Designing an antibody Fv against a RidA family protein

The target, a RidA family protein from the Bacteroidota/Chlorobiota group: MKKIITTEAPIPAGHYSQAICCQGLVFVAGQLPLDPSTGKMIEGDVEAQVRQTIQNVESILLASNSGLDHVLKSTIYIPDISYWPEVNRVYGECFGDHKPARAVIPCGPLHYGAALEMEVIAREAIE

The starting heavy and light chains, each numbered sequentially: VH: DVQLQESGPSLVKPSQTLSLTCSVTGDSASSFFWSWIRKFPGNRLEYMGYVYYDEMPKYNPSLKSRISITRDTSKNQYYLDLNSVTTEDTATYYCANVNLKYWGQGTLVTVSA VL: DIVLTQSPATLSVTPGNSVSLSCRASQSVGKTLHWYQQKSHESPRLLIKFSRLLASGIPSRFSGSGSGTDFTLSINSVETEDFGMYFCQQAEEDPLTFGGGTKLEIK

Modelled complex:
């Protein structure tokens, strides 16, 4: 079991790892649209928050010998179902031709008032 | 925007402690993770360490117990202390955020008798 | 410590031509290699992260490639503002280390 940490994604503020790698799988902790340089929520609309969140996920995956194209399962939490169309559109732009198994789950308010939180399970790249 | 500025003495005598301050201003100045890097004559860069939230700082093992990185969040200031300096510690010292996207201008510190 | 060896130490180029800068690691760093530019009298500036991802605000003439131990920074059609020092940096293993740099200068 390997714990992952990279300064290119928000460093954990609590009792959790950015990701855990085990048996060729990468389990990425729920990511919020925090700026990794500052540790603060970005200011921006839903689109900007989706892009920042996916960038944070991508950085953790790259540090884990993985990448967005290796994501197997993505789970996205949104506090307002009206965000679904824009979350879906921007997510599609970021993942391109790769279509992970996905759930988008309406939830209650997220930490920092975020428009979304995202967690993924990915595989490590085969050299 | 985030801005960083190093301050401190430009000349330090051998065996003394080199003390520098990084002052951080701008939108996200509070709640940051800051690091120190130095550039030796001849362009070699060395990552010195960082401080993260209320956790213990993490240091380059080559600096062992000589280095201390601390902070005063009420002033948005981060401090570097390097003990028992020698002429080999002559370098330009930079503060930067932990992912090295934002850097200060750097301050040259010469260690000389 | 992971040693990063950059070559060439100095590269002279006429603006408009393309160049490639090399960084070789003493052991595998996966994709966790970043590139910085430092112009005279300026602080370093992040260009590329994770071997290939352009940092925000960096022109598309910059690109990166490689994984493991061999990495390349490419500049397509060098402009006069591109002259300066280029450093690679690994973030796979503590302590974080930098390469010795490549100086890009006008021919």
């Amino acid at each position: 079991m390997k714990k992952i940490i990279t300064t290119e994604a928000p460093i954990p503020a609590g009792h959790y790892s950015q990701a855990i790698c085990c048996q060729g799988l990468v389990f990425v902790a729920g990511q919020l649209p925090l700026d990794p340089s500052t540790g603060k929520m970005i200011e921006g609309d839903v689109e900007a928050q989706v892009r920042q969140t996916i960038q944070n996920v991508e950085s953790i995956l790259l540090a884990s010998n993985s990448g967005l194209d290796h994501v197997l399962k993505s789970t996205i939490y949104i506090p307002d179902i009206s965000y679904w169309p824009e979350v879906n559109r921007v997510y599609g732009e970021c993942f391109g031709d790769h279509k992970p198994a996905r759930a988008v789950i309406p939830c209650g308010p997220l930490h920092y008032g975020a428009a979304l939180e995202m967690e993924v399970i990915a595989r490590e790249a085969i050299e | 925007d985030v801005q960083l500025q190093e301050s401190g003495p430009s000349l330090v005598k051998p065996s003394q402690t080199l003390s520098l301050t990084c002052s951080v201003t701008g939108d996200s100045a509070s709640s940051f993770f800051w690091s120190w890097i130095r550039k030796f004559p001849g362009n070699r860069l060395e990552y010195m360490g960082y401080v993260y939230y209320d956790e213990m700082p993490k240091y380059n093992p080559s600096l062992k117990s000589r280095i201390s990185i601390t902070r005063d969040t009420s002033k948005n200031q981060y401090y570097l202390d390097l003990n028992s300096v020698t002429t080999e510690d002559t370098a330009t010292y930079y503060c930067a955020n932990v992912n090295l996207k934002y850097w200060g201008q750097g301050t040259l510190v010469t260690v000389s008798a | 410590d992971i040693v990063l060896t950059q070559s060439p130490a100095t590269l002279s180029v006429t603006p408009g031509n393309s160049v490639s800068l090399s960084c070789r690691a003493s052991q595998s760093v996966g994709k966790t290699l970043h590139w910085y530019q430092q112009k005279s009298h300026e602080s370093p500036r992040l260009l590329i992260k994770f071997s290939r991802l352009l940092a925000s605000g960096i022109p598309s003439r910059f690109s990166g490639s490689g994984s493991g131990t061999d990495f390349t920074l490419s500049i397509n059609s060098v402009e006069t503002e591109d002259f300066g020092m280029y450093f690679c940096q690994q973030a796979e293993e503590d302590p974080l280390t930098f390469g010795g740099g490549t100086k890009l200068e006008i021919k």

Every structure and every effect on binding described here comes from computation, with no experiment behind it.

1. Q: Heavy Phe33 grazes target Ile11 and Gly39, light Thr32 grazes target Leu62 and Ala63, and light Leu96 makes no lasting contact. Is heavy F33N + light T32N + light L96Y predicted to be better, worse or a tie? A: Better, and it becomes the current lead. Heavy Asn33 brushes only Ile11, light Asn32 only Ala63, and light Tyr96 stays clear. These contacts do not explain the gain.

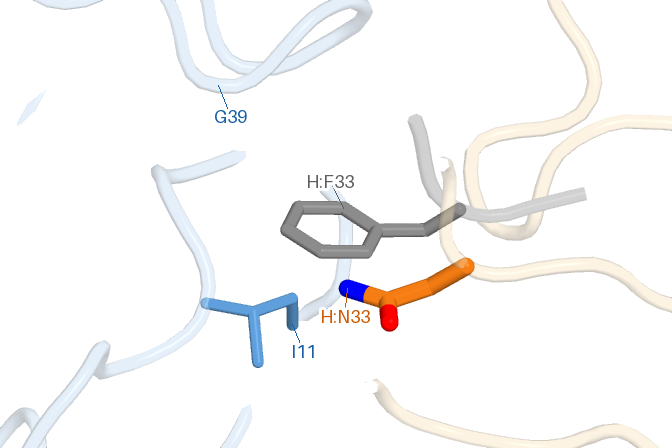
Heavy F33N near target Ile11 and Gly39, with the old side chain gray, the new one orange and target residues blue. Each close-up shows one of several predicted models, with close polar atoms joined by dashes; a bond that most other predictions lack is treated as absent in the text.

2. Q: Light Asn32 brushes target Ala63, and light Glu92 forms a salt bridge with target Lys2. Does light N32R + light E92W weaken or strengthen the modelled association? A: It weakens it greatly, leaving no reliable placement on the target. Both side chains grow considerably, so crowding is a plausible cause.

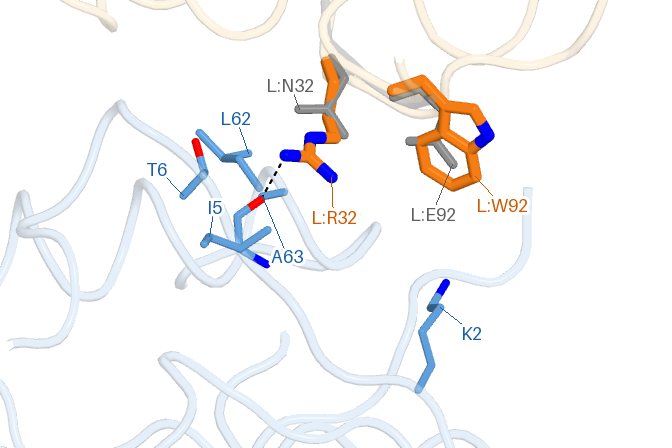
Light N32R + light E92W with target Lys2, Ile5, Thr6, Leu62 and Ala63.

3. Q: Heavy Asn99, in CDR-H3, rests against target Thr7 and hydrogen-bonds to target Ser37. Heavy Lys101 grazes Ser37, and light Asn32 grazes target Ala63. What is your estimate for heavy N99H + heavy K101Q + light N32V: is binding strengthened, weakened or preserved? A: Much weakened, by this prediction, and the binding position becomes uncertain. Histidine's ring may fit poorly between the two target loops, though either other substitution could contribute.

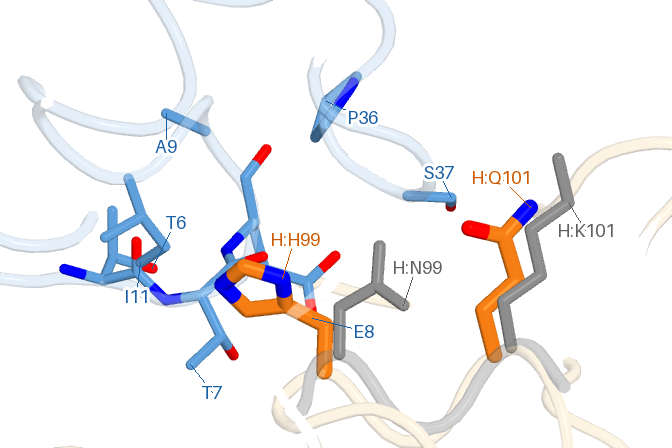
Heavy N99H + heavy K101Q, laid onto the earlier design's pose, near target Thr7, Glu8, Pro36 and Ser37.

4. Q: Heavy Tyr52 lies against target Ile11, light Lys31 against target Leu62, and light framework Lys49 just reaches target Glu8 and Ser59. Better, worse or a tie for heavy Y52R + light K31R + light K49Q? A: Predicted to be far worse, with no trustworthy complex. Arginine is probably a poor partner for nonpolar Ile11 and Leu62, and a positive charge near Glu8 is also lost.

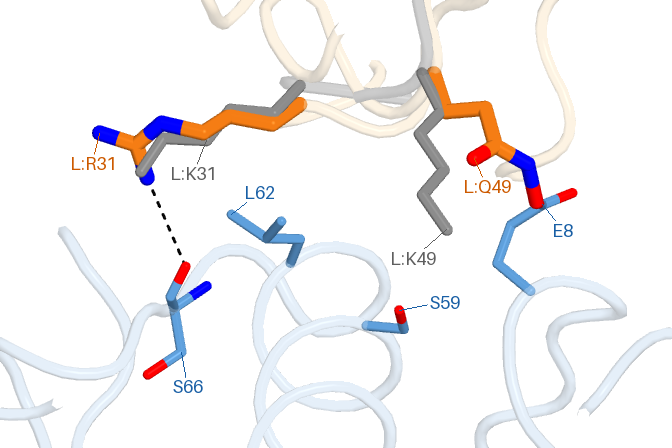
Light K31R + light K49Q with target Glu8, Ser59, Leu62 and Ser66.

5. Q: Heavy Phe32 leans on target Thr38, heavy Asn99 spans target Thr7 and Ser37, and light Leu53 meets target Leu62. Does heavy F32Q + heavy N99S + light L53N weaken or strengthen the association? A: It sharply weakens predicted binding, and the model cannot place the binder with confidence. Two hydrophobic contact residues turn polar, and serine may be too short to stand in for Asn99. Their effects cannot be separated.

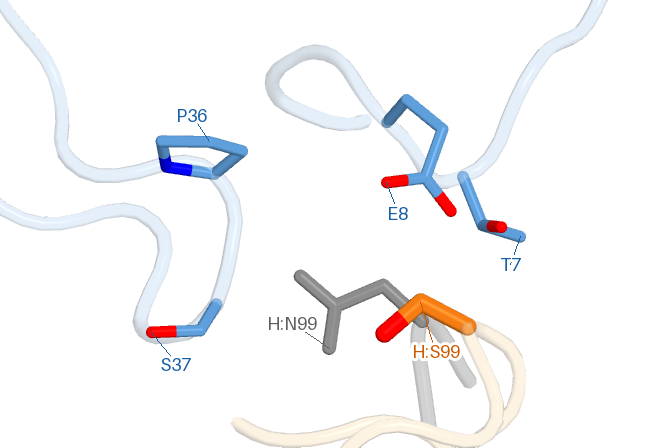
Heavy N99S with target Thr7, Glu8, Pro36 and Ser37.

6. Q: Heavy Tyr52 touches target Ile11, and light Lys31 touches target Leu62. Light Phe50, in CDR-L2, covers target Glu8 and helix residues Ser59, Leu62 and Ala63. Would you expect heavy Y52F + light K31R + light F50L to strengthen, weaken or preserve binding? A: It weakens it severely, by this estimate, and no dependable arrangement emerges. Leucine may not cover what the flat ring does. However, K31R is also in variant 4 and remains a suspect.

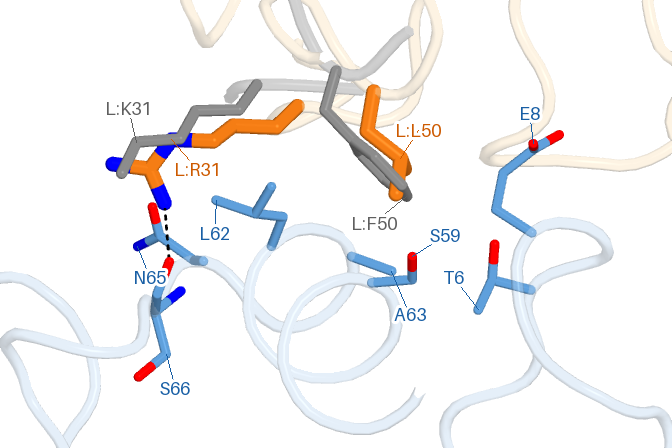
Light F50L + light K31R near target Glu8, Ser59, Leu62, Ala63 and Ser66.

7. Q: Heavy Asn99 contacts target Thr7 and hydrogen-bonds to target Ser37. How would you tag heavy N99L alone: better, worse or tie? A: Far worse in the prediction, with the binder's position unresolved. Leucine is close to asparagine in size, but its side chain cannot hydrogen-bond. This site seems to need polarity as well as fit.

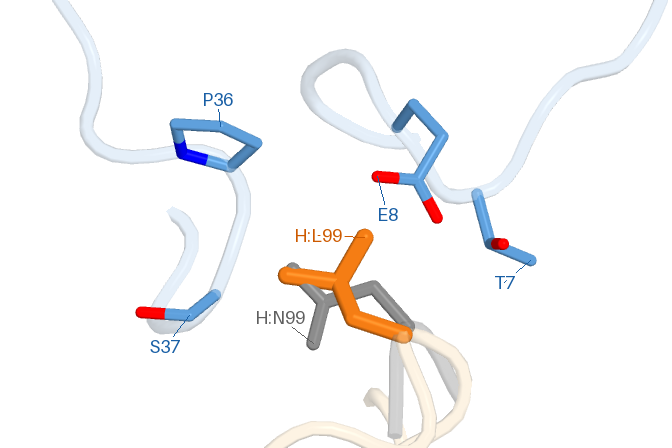
Heavy N99L with target Thr7, Glu8, Pro36 and Ser37.

8. Q: Heavy Tyr52, in CDR-H2, sits against target Ile11. Does heavy Y52M weaken or strengthen the computed association? A: It does neither appreciably, so the current lead keeps tyrosine. Met52 holds the Ile11 contact, suggesting that nonpolar surface is enough here. That makes Y52F a less likely culprit in variant 6.

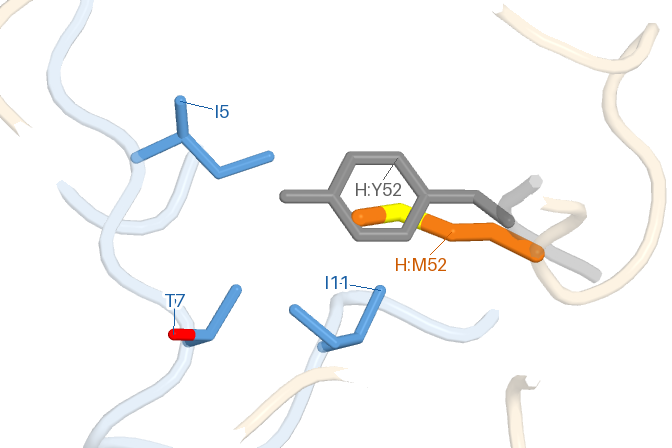
Heavy Y52M with target Ile5, Thr7 and Ile11.

9. Q: Light Lys31 lies on target Leu62, and light Glu92 pairs with target Lys2. Does light K31L + light E92D strengthen, weaken or preserve binding, by your estimate? A: It strengthens predicted binding, and both substitutions enter the current lead. Leu31 only skims target Leu62, Asn65 and Ser66, while Asp92 grazes Lys2 without the salt bridge, which therefore looks dispensable. Removing a charge beside Leu62 may help, but the contacts offer no clear explanation.

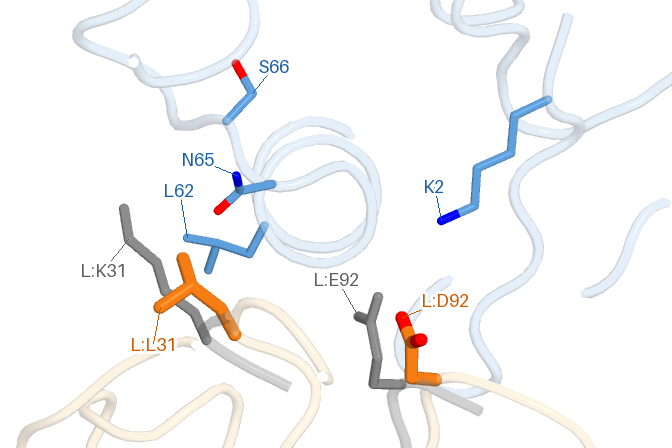
Light K31L + light E92D with target Lys2, Leu62, Asn65 and Ser66.

10. Q: Heavy Ser28 grazes target Lys40, heavy Tyr53 rests on target Ala13, and light Leu53 on target Leu62. Is heavy S28I + heavy Y53G + light L53M better, worse or a tie? A: Better, as modelled, and all three are kept. Heavy Ile28 settles against target Thr38, heavy Gly53 skims target Ile11 and Pro12, and light Met53 reaches target Glu58. Heavy Asp27 gains a salt bridge with Lys40, though it also nears the like-charged target Glu43. Losing the tyrosine ring may let the binder reseat, but no single substitution can be credited.

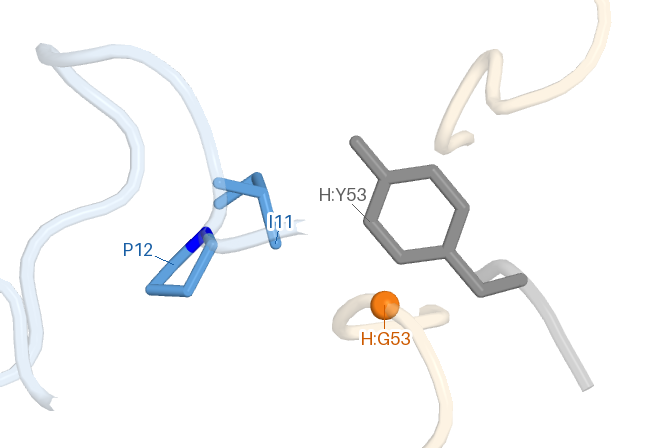
Heavy Y53G near target Ile11 and Pro12, with the old binder laid onto the new pose.

11. Q: Heavy Lys101 and Tyr102 both now press against target Ser37. Does heavy K101F + heavy Y102F weaken or strengthen the association? A: It weakens it greatly in the model, which finds no convincing complex. Removing both a charge and a hydroxyl probably leaves too greasy a surface beside this polar serine.

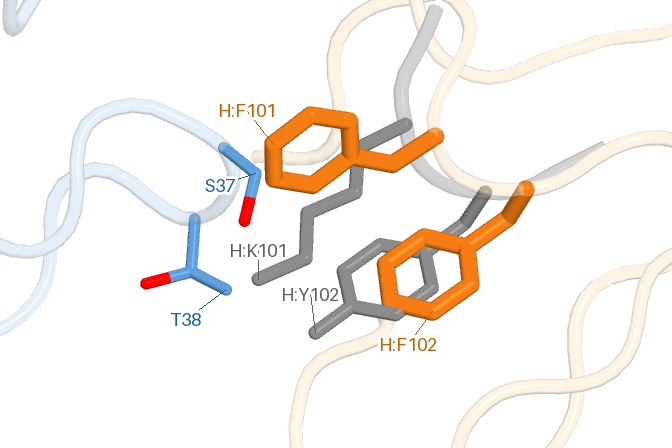
Heavy K101F + heavy Y102F with target Ser37 and Thr38.

12. Q: Heavy Glu55 forms a salt bridge with target Lys3. Heavy Asn99 touches target Thr7 and Glu8 and hydrogen-bonds to target Ser37, while light Arg52 has no regular partner. What is your estimate for heavy E55D + heavy N99R + light R52Y: stronger, weaker or preserved binding? A: Much weaker, by this prediction. Heavy Arg99 keeps the Ser37 hydrogen bond, it and light Lys49 form salt bridges with Glu8, and light Tyr52 meets target Leu62. But the shorter heavy Asp55 loses Lys3, and heavy Ala29 loses its backbone hydrogen bond to target Thr38. Arginine's bulk may shift the binder, costing more than the new contacts repay.

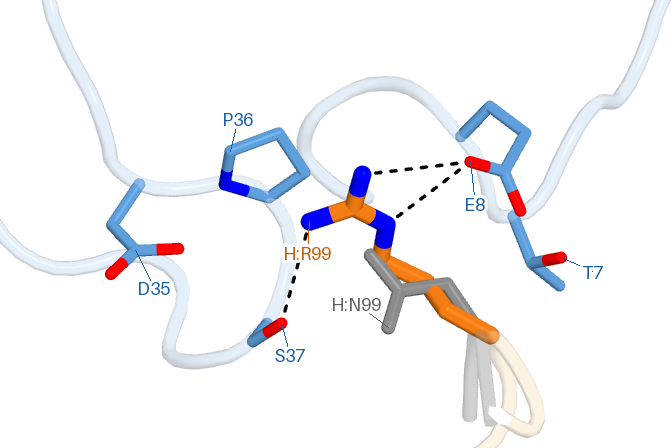
Heavy N99R with target Thr7, Glu8, Asp35, Pro36 and Ser37.

13. Q: Heavy Asn97, in CDR-H3, touches target Ser37 and hydrogen-bonds to its backbone. Better, worse or a tie for heavy N97T? A: Predicted to be better, and it becomes the current lead. Thr97 stays against Ser37 without the hydrogen bond. Heavy Val2 gains contact with target Thr38, while heavy Asn99 loses target Thr7. The more compact threonine may let this target loop nestle closer.

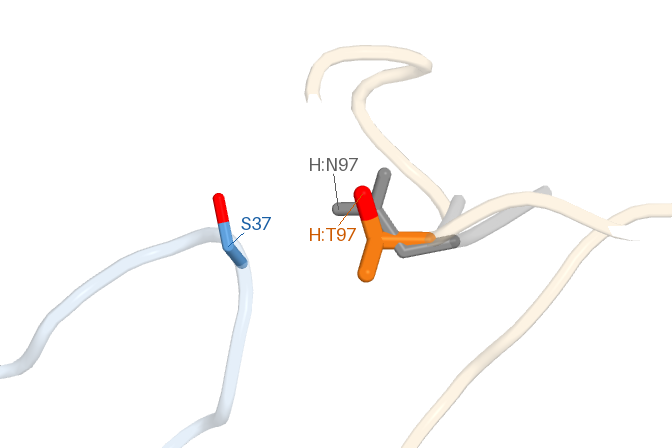
Heavy N97T beside target Ser37.

14. Q: Heavy Asn33, in CDR-H1, now lies against target Ile11. Does heavy N33I weaken or strengthen the computed association? A: It weakens it greatly, so asparagine stays. Ile33 still meets Ile11, heavy Phe32 gains target Ser37 and Gly39, and heavy Tyr52 hydrogen-bonds to the backbone of target Pro12. However, heavy Val2, Tyr50 and Tyr52 lose target Thr38, Thr7 and Ile5, respectively. Isoleucine's branching next to the backbone may disturb the surrounding fit.

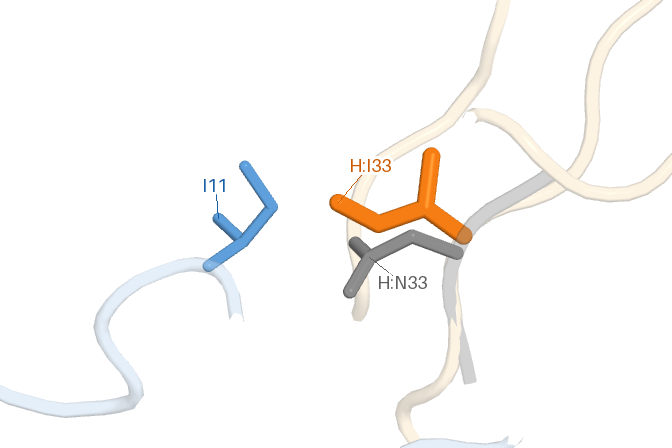
Heavy N33I beside target Ile11.

The best design is variant 13, which carries heavy S28I + F33N + Y53G + N97T and light K31L + T32N + L53M + E92D + L96Y. It is predicted to bind far better than the start, with a confidently modelled interface.

Its sequence: VH: DVQLQESGPSLVKPSQTLSLTCSVTGDIASSFNWSWIRKFPGNRLEYMGYVYGDEMPKYNPSLKSRISITRDTSKNQYYLDLNSVTTEDTATYYCATVNLKYWGQGTLVTVSA VL: DIVLTQSPATLSVTPGNSVSLSCRASQSVGLNLHWYQQKSHESPRLLIKFSRMLASGIPSRFSGSGSGTDFTLSINSVETEDFGMYFCQQADEDPYTFGGGTKLEIK

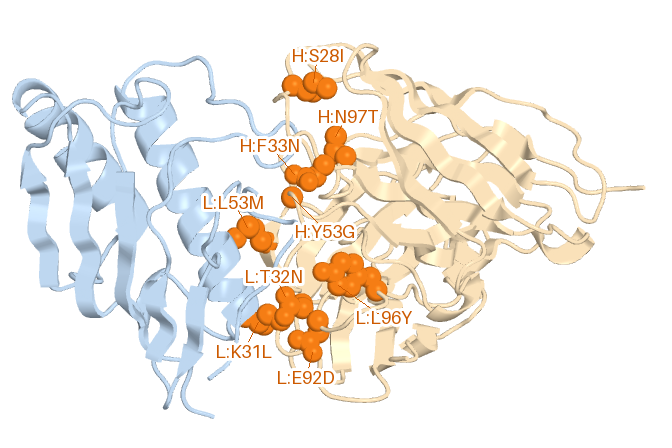
The final complex, with the target pale blue, the binder pale orange and side chains that differ from the start as orange spheres.

What does this target want from a binder? At its Ser37 to Lys40 loop, the predictions favor compact polar residues: heavy Thr97 against Ser37 and, especially, heavy Asn99 hydrogen-bonded to it. Every variant replacing Asn99 fares far worse, although only leucine is tried alone. The favored design also surrounds target Thr38 with nonpolar heavy Val2, Ile28 and Phe32, and bonds to its backbone through heavy Ala29.

Near the target's N terminus, the predictions favor nonpolar cover for Ile5, Thr7, Ile11 and Pro12, supplied by heavy Tyr50, Tyr52 and Val98. Methionine can serve at heavy 52, but heavy 33 prefers asparagine to isoleucine. Acidic heavy Asp27 and Glu55 pair with target Lys40 and Lys3. On the target helix, light Phe50 and Met53 cover Leu62 and its neighbors, while light Asn32 hydrogen-bonds to the backbone of Ala63.

The predictions argue against a greasier surface beside Ser37 and, less firmly because the substitutions come in groups, against arginine at heavy 52 or 99 and light 31 or 32. They favor overall fit above any one added salt bridge or hydrogen bond.